Designing a minibinder against Skeletonema marinoi calmodulin

The starting design is a 66-residue minibinder with three helices, set against a protein annotated as calmodulin from Skeletonema marinoi, possibly a single domain of it. Every structure and every effect on binding described here is a computational prediction, not a measurement.

Target sequence: MREMGLCLNSEENYDGAFEYLSKAADLDDLEAHYQLSIMYQKGNGVEKDEQMEAYHLEVAAIAGHPKARHNLGCIEGDNGRQQRAAKHLIISASLGDDLSLDELKIEYATGRGYVSKEDFAAALRAHQAAVASMKSPQRDEAACGPMWAWVRTGDSETLGQ

Starting binder: SPLADRIGREAQELKRMAPSDPDGPRSPEGQRFRARAASLAREHLEVLAAEGDEEAKEKLRLFNAN

The binder's first two helices lie across the target helix bearing Ile106, Glu107, Ala109 and Thr110. From the loop between them, binder Arg26 reaches target Asp97, while the third helix and tail rest on target Lys105, Tyr108, Phe120 and Leu124. Each variant is compared with the parent sequence, the best design so far.

1. How do F63D and N66K together rate as a change to the binder? Very harmful to predicted binding. Binder Phe63 in helix 3 packs against target Lys105 and Ala109, and Asn66 at the tail against Lys105 and Leu124. The variant cannot be placed reliably on the target. Putting charges on this largely nonpolar patch may be costly, though the two effects cannot be separated.

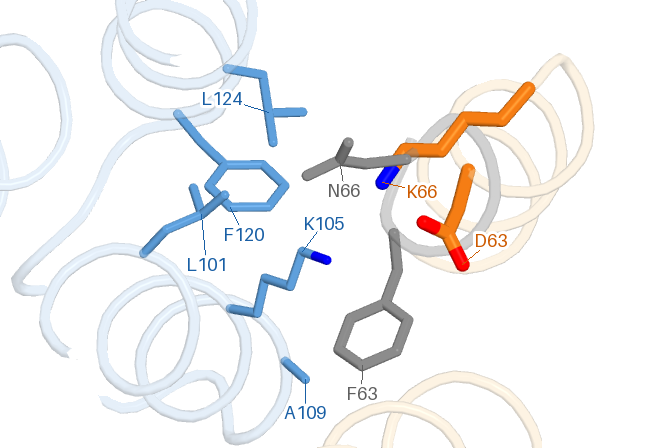
F63D and N66K laid onto the parent's pose near target Lys105, Ala109 and Leu124, with old side chains gray, new ones orange and target residues blue. Only one of the repeated predictions is pictured each time, with dashes for its possible hydrogen bonds; the description keeps to bonds found in a majority of the models.

2. Does R26W raise binding? No, it is predicted to lower it. The binder's loop arginine forms a salt bridge with target Asp97 and lies against Lys67 and Leu99. Tryptophan cannot supply that charge, which may be why no dependable binding position emerges.

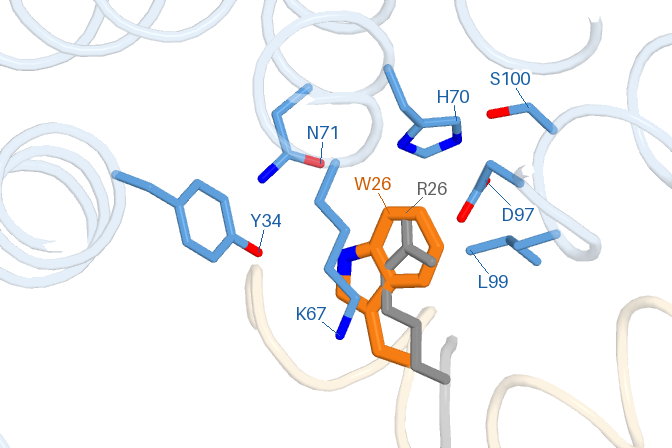
R26W with target Lys67, Asp97 and Leu99.

3. Would ordering A38L give a better binder? Yes, a far better one, by prediction. Binder Ala38 in helix 2 only grazes target Ile106, whereas leucine packs against Asp102, Lys105 and Ile106. The larger nonpolar side chain probably fills spare room, outweighing binder Asn66's lost contact with target Leu124. A38L joins the parent sequence.

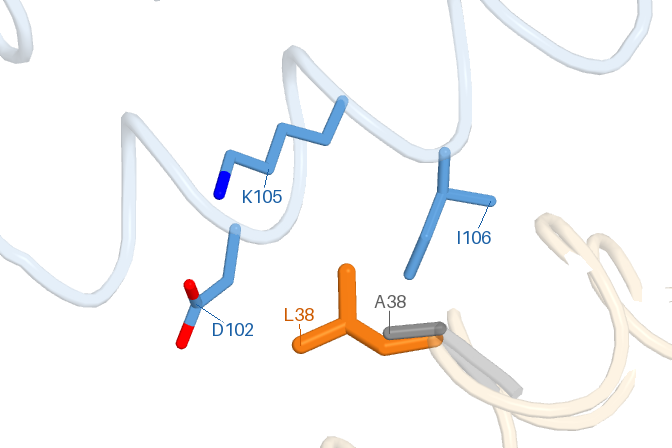
A38L with target Asp102, Lys105 and Ile106.

4. What happens when the binder carries K15L? Predicted binding stays level. In helix 1, leucine keeps the lysine's packing on target Glu103 and Ile106 but gives up its salt bridge with Glu107. Binder Ala37 also loses touch with target Ile106. The charge seems dispensable here, but the parent stays.

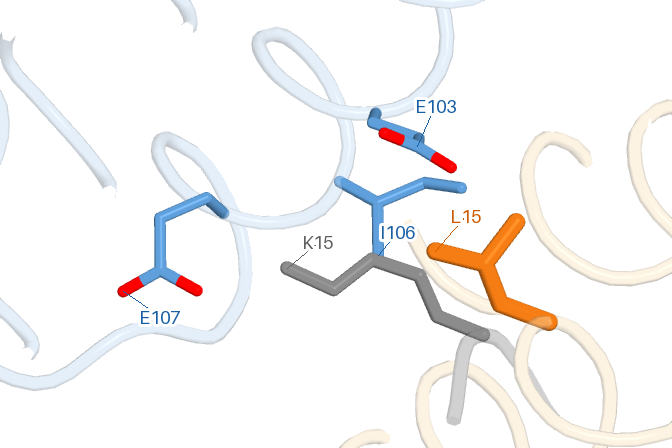
K15L with target Glu103, Ile106 and Glu107.

5. Is it true that A65Q strengthens binding? No, computed binding is essentially unchanged. At the end of helix 3, glutamine merely brushes target Leu124, as alanine does. Binder Asn66 regains its packing on that leucine without evident benefit, and the mutation is set aside.

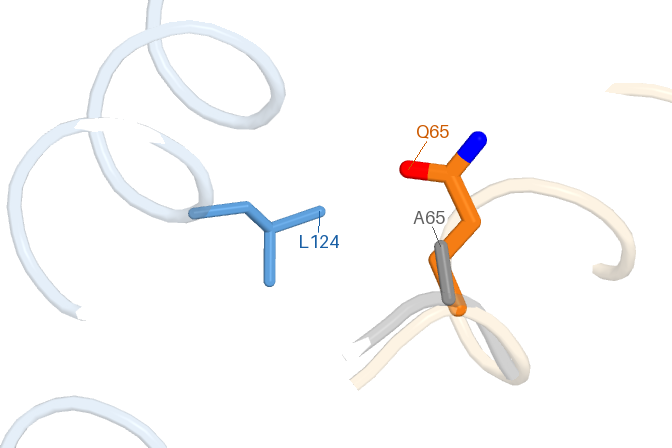
A65Q with target Leu124.

6. How do K15L and A65Q rate in combination? Most likely neutral, the prediction says. Binder Leu15 again packs without the salt bridge, and Gln65 skims target Lys105 and Leu124. Binder Asp23 gains a hydrogen bond to target Tyr34, while Ala37 leaves target Ile106. The parent is retained.

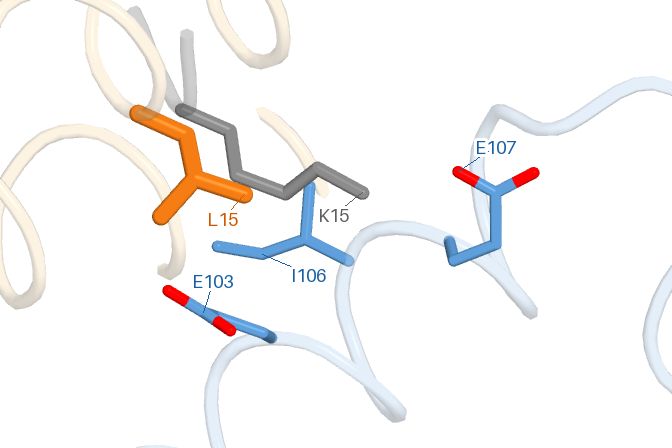
K15L with target Glu103, Ile106 and Glu107.

7. Does G8W raise binding? It does not; modelled binding falls. Binder Gly8 in helix 1 hardly reaches target Thr110, while tryptophan packs on both Thr110 and Arg112. The added contact does not explain the decline, and the mutation is dropped.

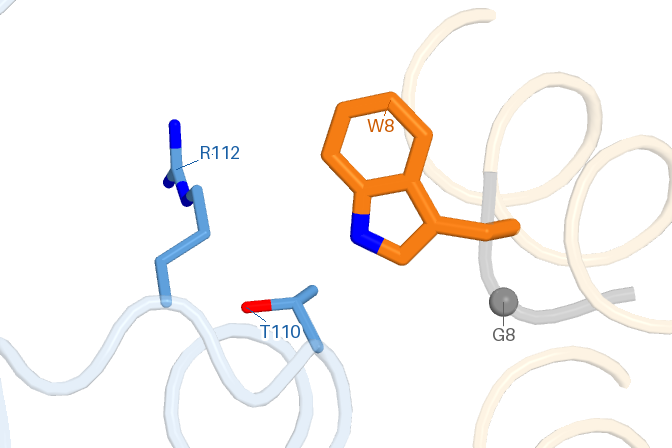
G8W with target Thr110 and Arg112.

8. Would ordering P19T with A65Q give a better binder? Yes, a better one is predicted. Neither proline nor threonine at binder position 19 holds a steady target contact, and Gln65 still only brushes target Leu124, but the binder shifts on the target. Since A65Q alone is neutral, P19T or the pairing probably matters, perhaps because removing proline relaxes the end of helix 1. Both enter the parent sequence.

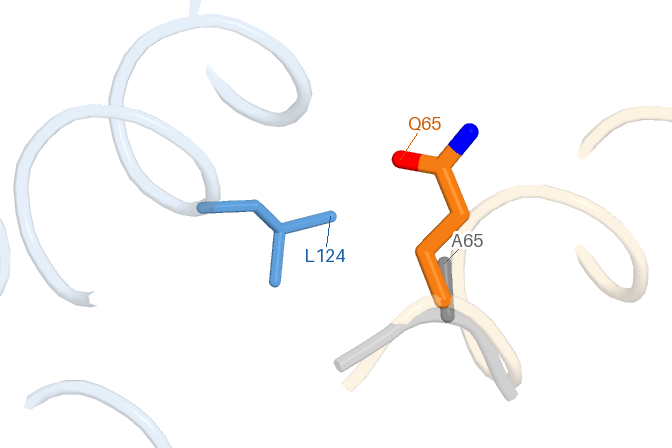
A65Q with target Leu124.

9. What happens when the binder carries D23N and R26M? Predicted binding deteriorates. In the loop, binder Asp23 hydrogen-bonds to target Tyr34 and Arg26 pairs with Asp97; neither replacement keeps a steady contact. The binder moves, bringing helix 1 against target Cys74 and Glu103. Losing the loop's attachments probably outweighs that packing and any relief from nearby like charges, target Glu141 and Lys67.

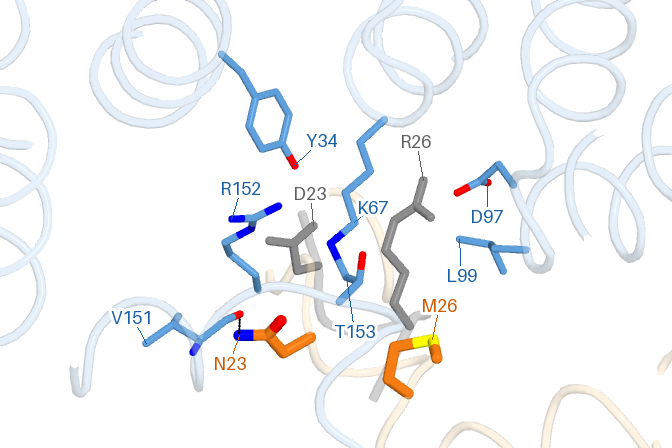
D23N and R26M with target Tyr34, Lys67, Asp97 and Leu99.

10. Is it true that L3E with D21H strengthens binding? Yes, computed binding improves. Binder position 3 in helix 1 has no steady target contact either way, and loop position 21 goes from grazing target Lys42 to grazing Gln41. The binder resettles, with Gln12 recovering hydrogen bonds to target Glu107 and Thr110 as Pro22 and Pro25 lose some packing. The benefit looks indirect and cannot be assigned to either mutation. Both are carried forward.

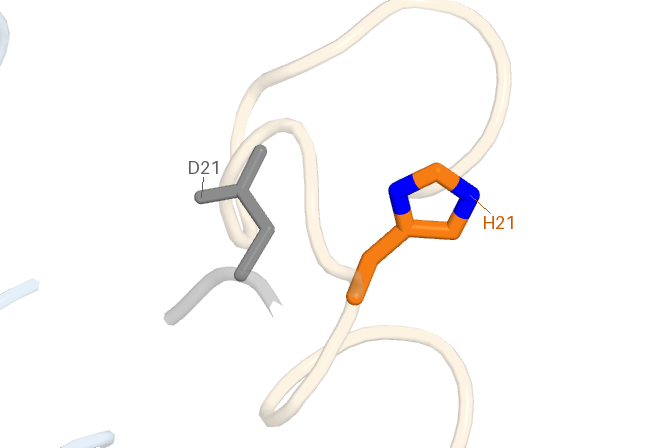
D21H with the old binder laid onto the new pose and no target residue close enough to draw.

11. How does S27A rate? Neutral for predicted binding. Neither side chain at this binder loop position engages the target steadily. Elsewhere, binder Thr19 trades a hydrogen bond to target Asp78 for packing on Glu103, among other exchanges that seem to cancel. The parent stands.

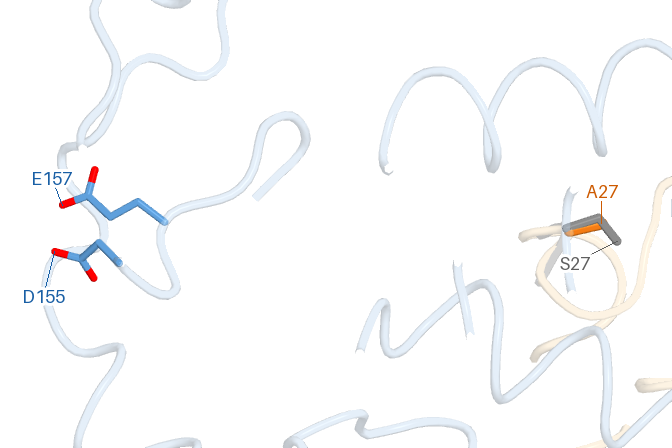
S27A with target Asp155 and Glu157.

12. Does R26D with H44Y raise binding? No, the pair is expected to lower it. Binder Asp26 forms a salt bridge with target Lys67 but surrenders arginine's bridge to Asp97, hydrogen bond to His70 and packing on Asn71 and Leu99. In helix 2, Tyr44 adds target Ala109 to histidine's contact with Thr110. The loop's losses are the likelier cause, though neither mutation is isolated.

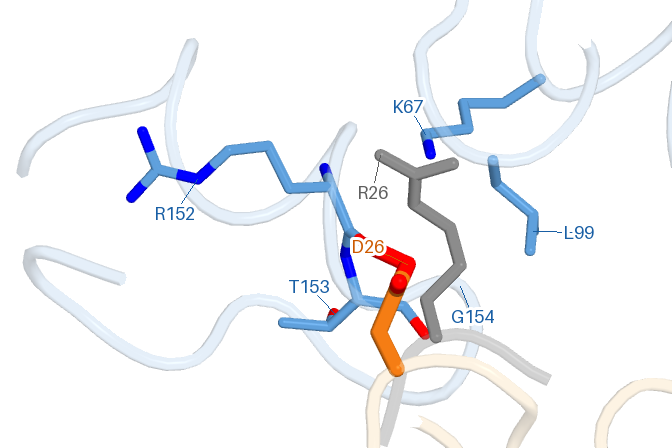
R26D near target Lys67 and Leu99, with the old binder laid onto the new pose.

13. Would ordering K15L with Q31N give a better binder? No, an equivalent one, by prediction. Binder Leu15 preserves the packing on target Glu103, Ile106 and Glu107 without the salt bridge. In helix 2, the shorter Asn31 only skims target Leu99, where glutamine packs. The changes seem tolerated, but neither is kept.

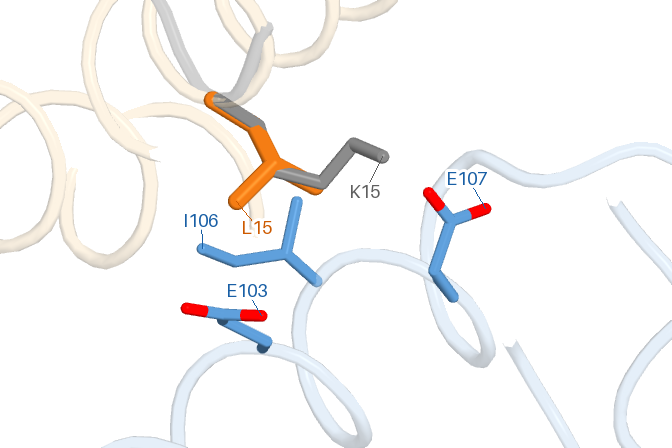
K15L with target Glu103, Ile106 and Glu107.

14. What happens when the binder carries H21S? Modelled binding holds steady. Serine in this loop grazes target Gln41 just as histidine does, suggesting that the histidine ring itself is not needed. The parent is unchanged.

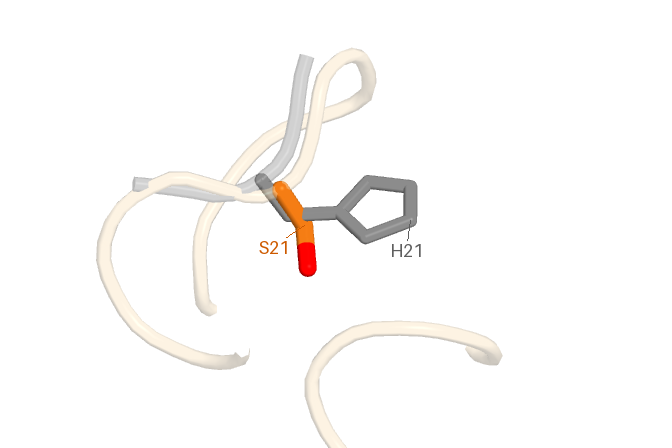
H21S, with no target residue close enough to draw.

15. Is it true that T19S with R26N strengthens binding? No, predicted binding gets much weaker. Binder Ser19 still packs on target Cys74, but hydrogen-bonds to Glu103 instead of Asp78. Asn26 offers a hydrogen bond to target Asn71 in place of arginine's whole network. Losing that long, charged side chain probably hurts, though T19S may contribute.

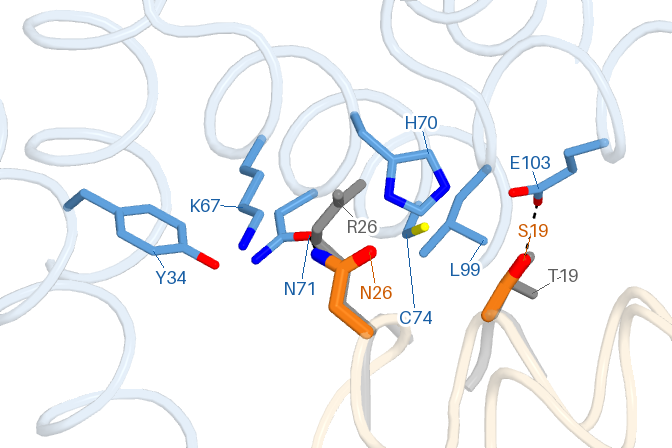
T19S and R26N with target His70, Asn71, Cys74, Leu99 and Glu103.

16. How do G8Q and A37Y rate together? Very harmful, according to the prediction. Binder Gln8 hardly touches target Thr110, and Tyr37 in helix 2 packs on Ile106 as alanine does. Yet the binder shifts: Gln12 loses its hydrogen bonds to target Glu107 and Thr110, and Lys15 leaves Ile106. Added bulk at either site may push helix 1 out of place.

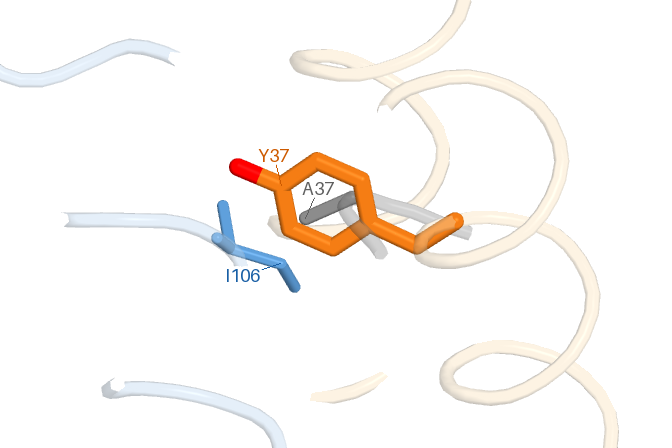
A37Y with target Ile106.

17. Does K15N with E58A raise binding? No, computed binding drops. Binder Asn15 hydrogen-bonds to target Glu107 and still touches Ile106, but loses the salt bridge and the packing on Glu103 and Glu107. In helix 3, Ala58 gives up glutamate's salt bridge with target Lys117. Because leucine is tolerated at position 15, reduced packing there or the loss of Glu58 is more suspect than the missing lysine charge.

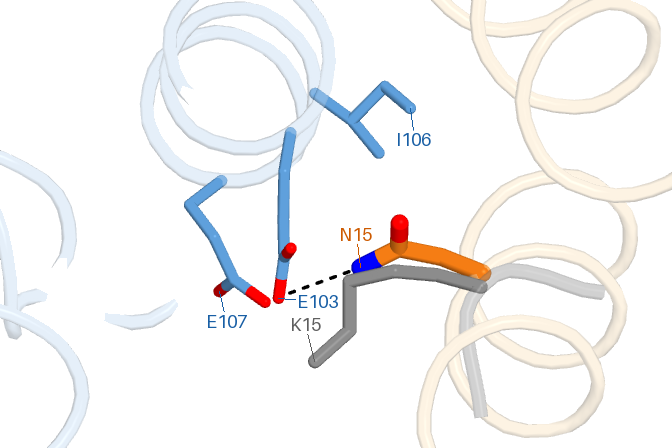
K15N with target Glu103, Ile106 and Glu107.

The best design overall is variant 10, carrying L3E, P19T, D21H, A38L and A65Q. It is predicted to bind far better than the start, with a confidently modelled interface.

Final binder: SPEADRIGREAQELKRMATSHPDGPRSPEGQRFRARALSLAREHLEVLAAEGDEEAKEKLRLFNQN

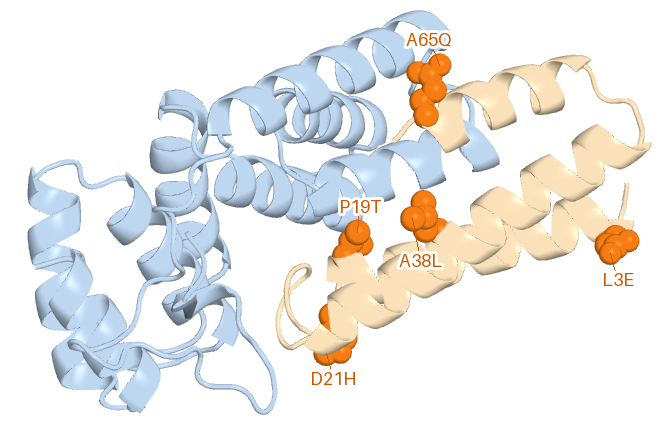
The final complex, with the target pale blue, the binder pale orange and side chains that differ from the start as orange spheres.

For this target, the predictions favor close nonpolar packing around its Ile106 and Ala109. Binder Leu38 gives the clearest gain, flanked by small Ala37 and Ala41 and by Leu45. Binder Leu62 and Phe63 extend that surface toward target Tyr108, Phe120 and Lys105. They also favor arginine at binder position 26, reaching target Asp97, His70 and Leu99, since every variant replacing it fares worse. Position 15 accepts lysine or leucine, apparently for their packing. Both improvements that shift the binder involve peripheral mutations, while positions 21, 27 and 65 tolerate the alternatives tried.

Polar contacts worth preserving are binder Gln12 with target Glu107 and Thr110, and probably binder Glu58 with target Lys117. The predictions discourage enlarging binder Gly8 and, on evidence from paired mutations only, adding bulk at position 37 or charges at positions 63 and 66.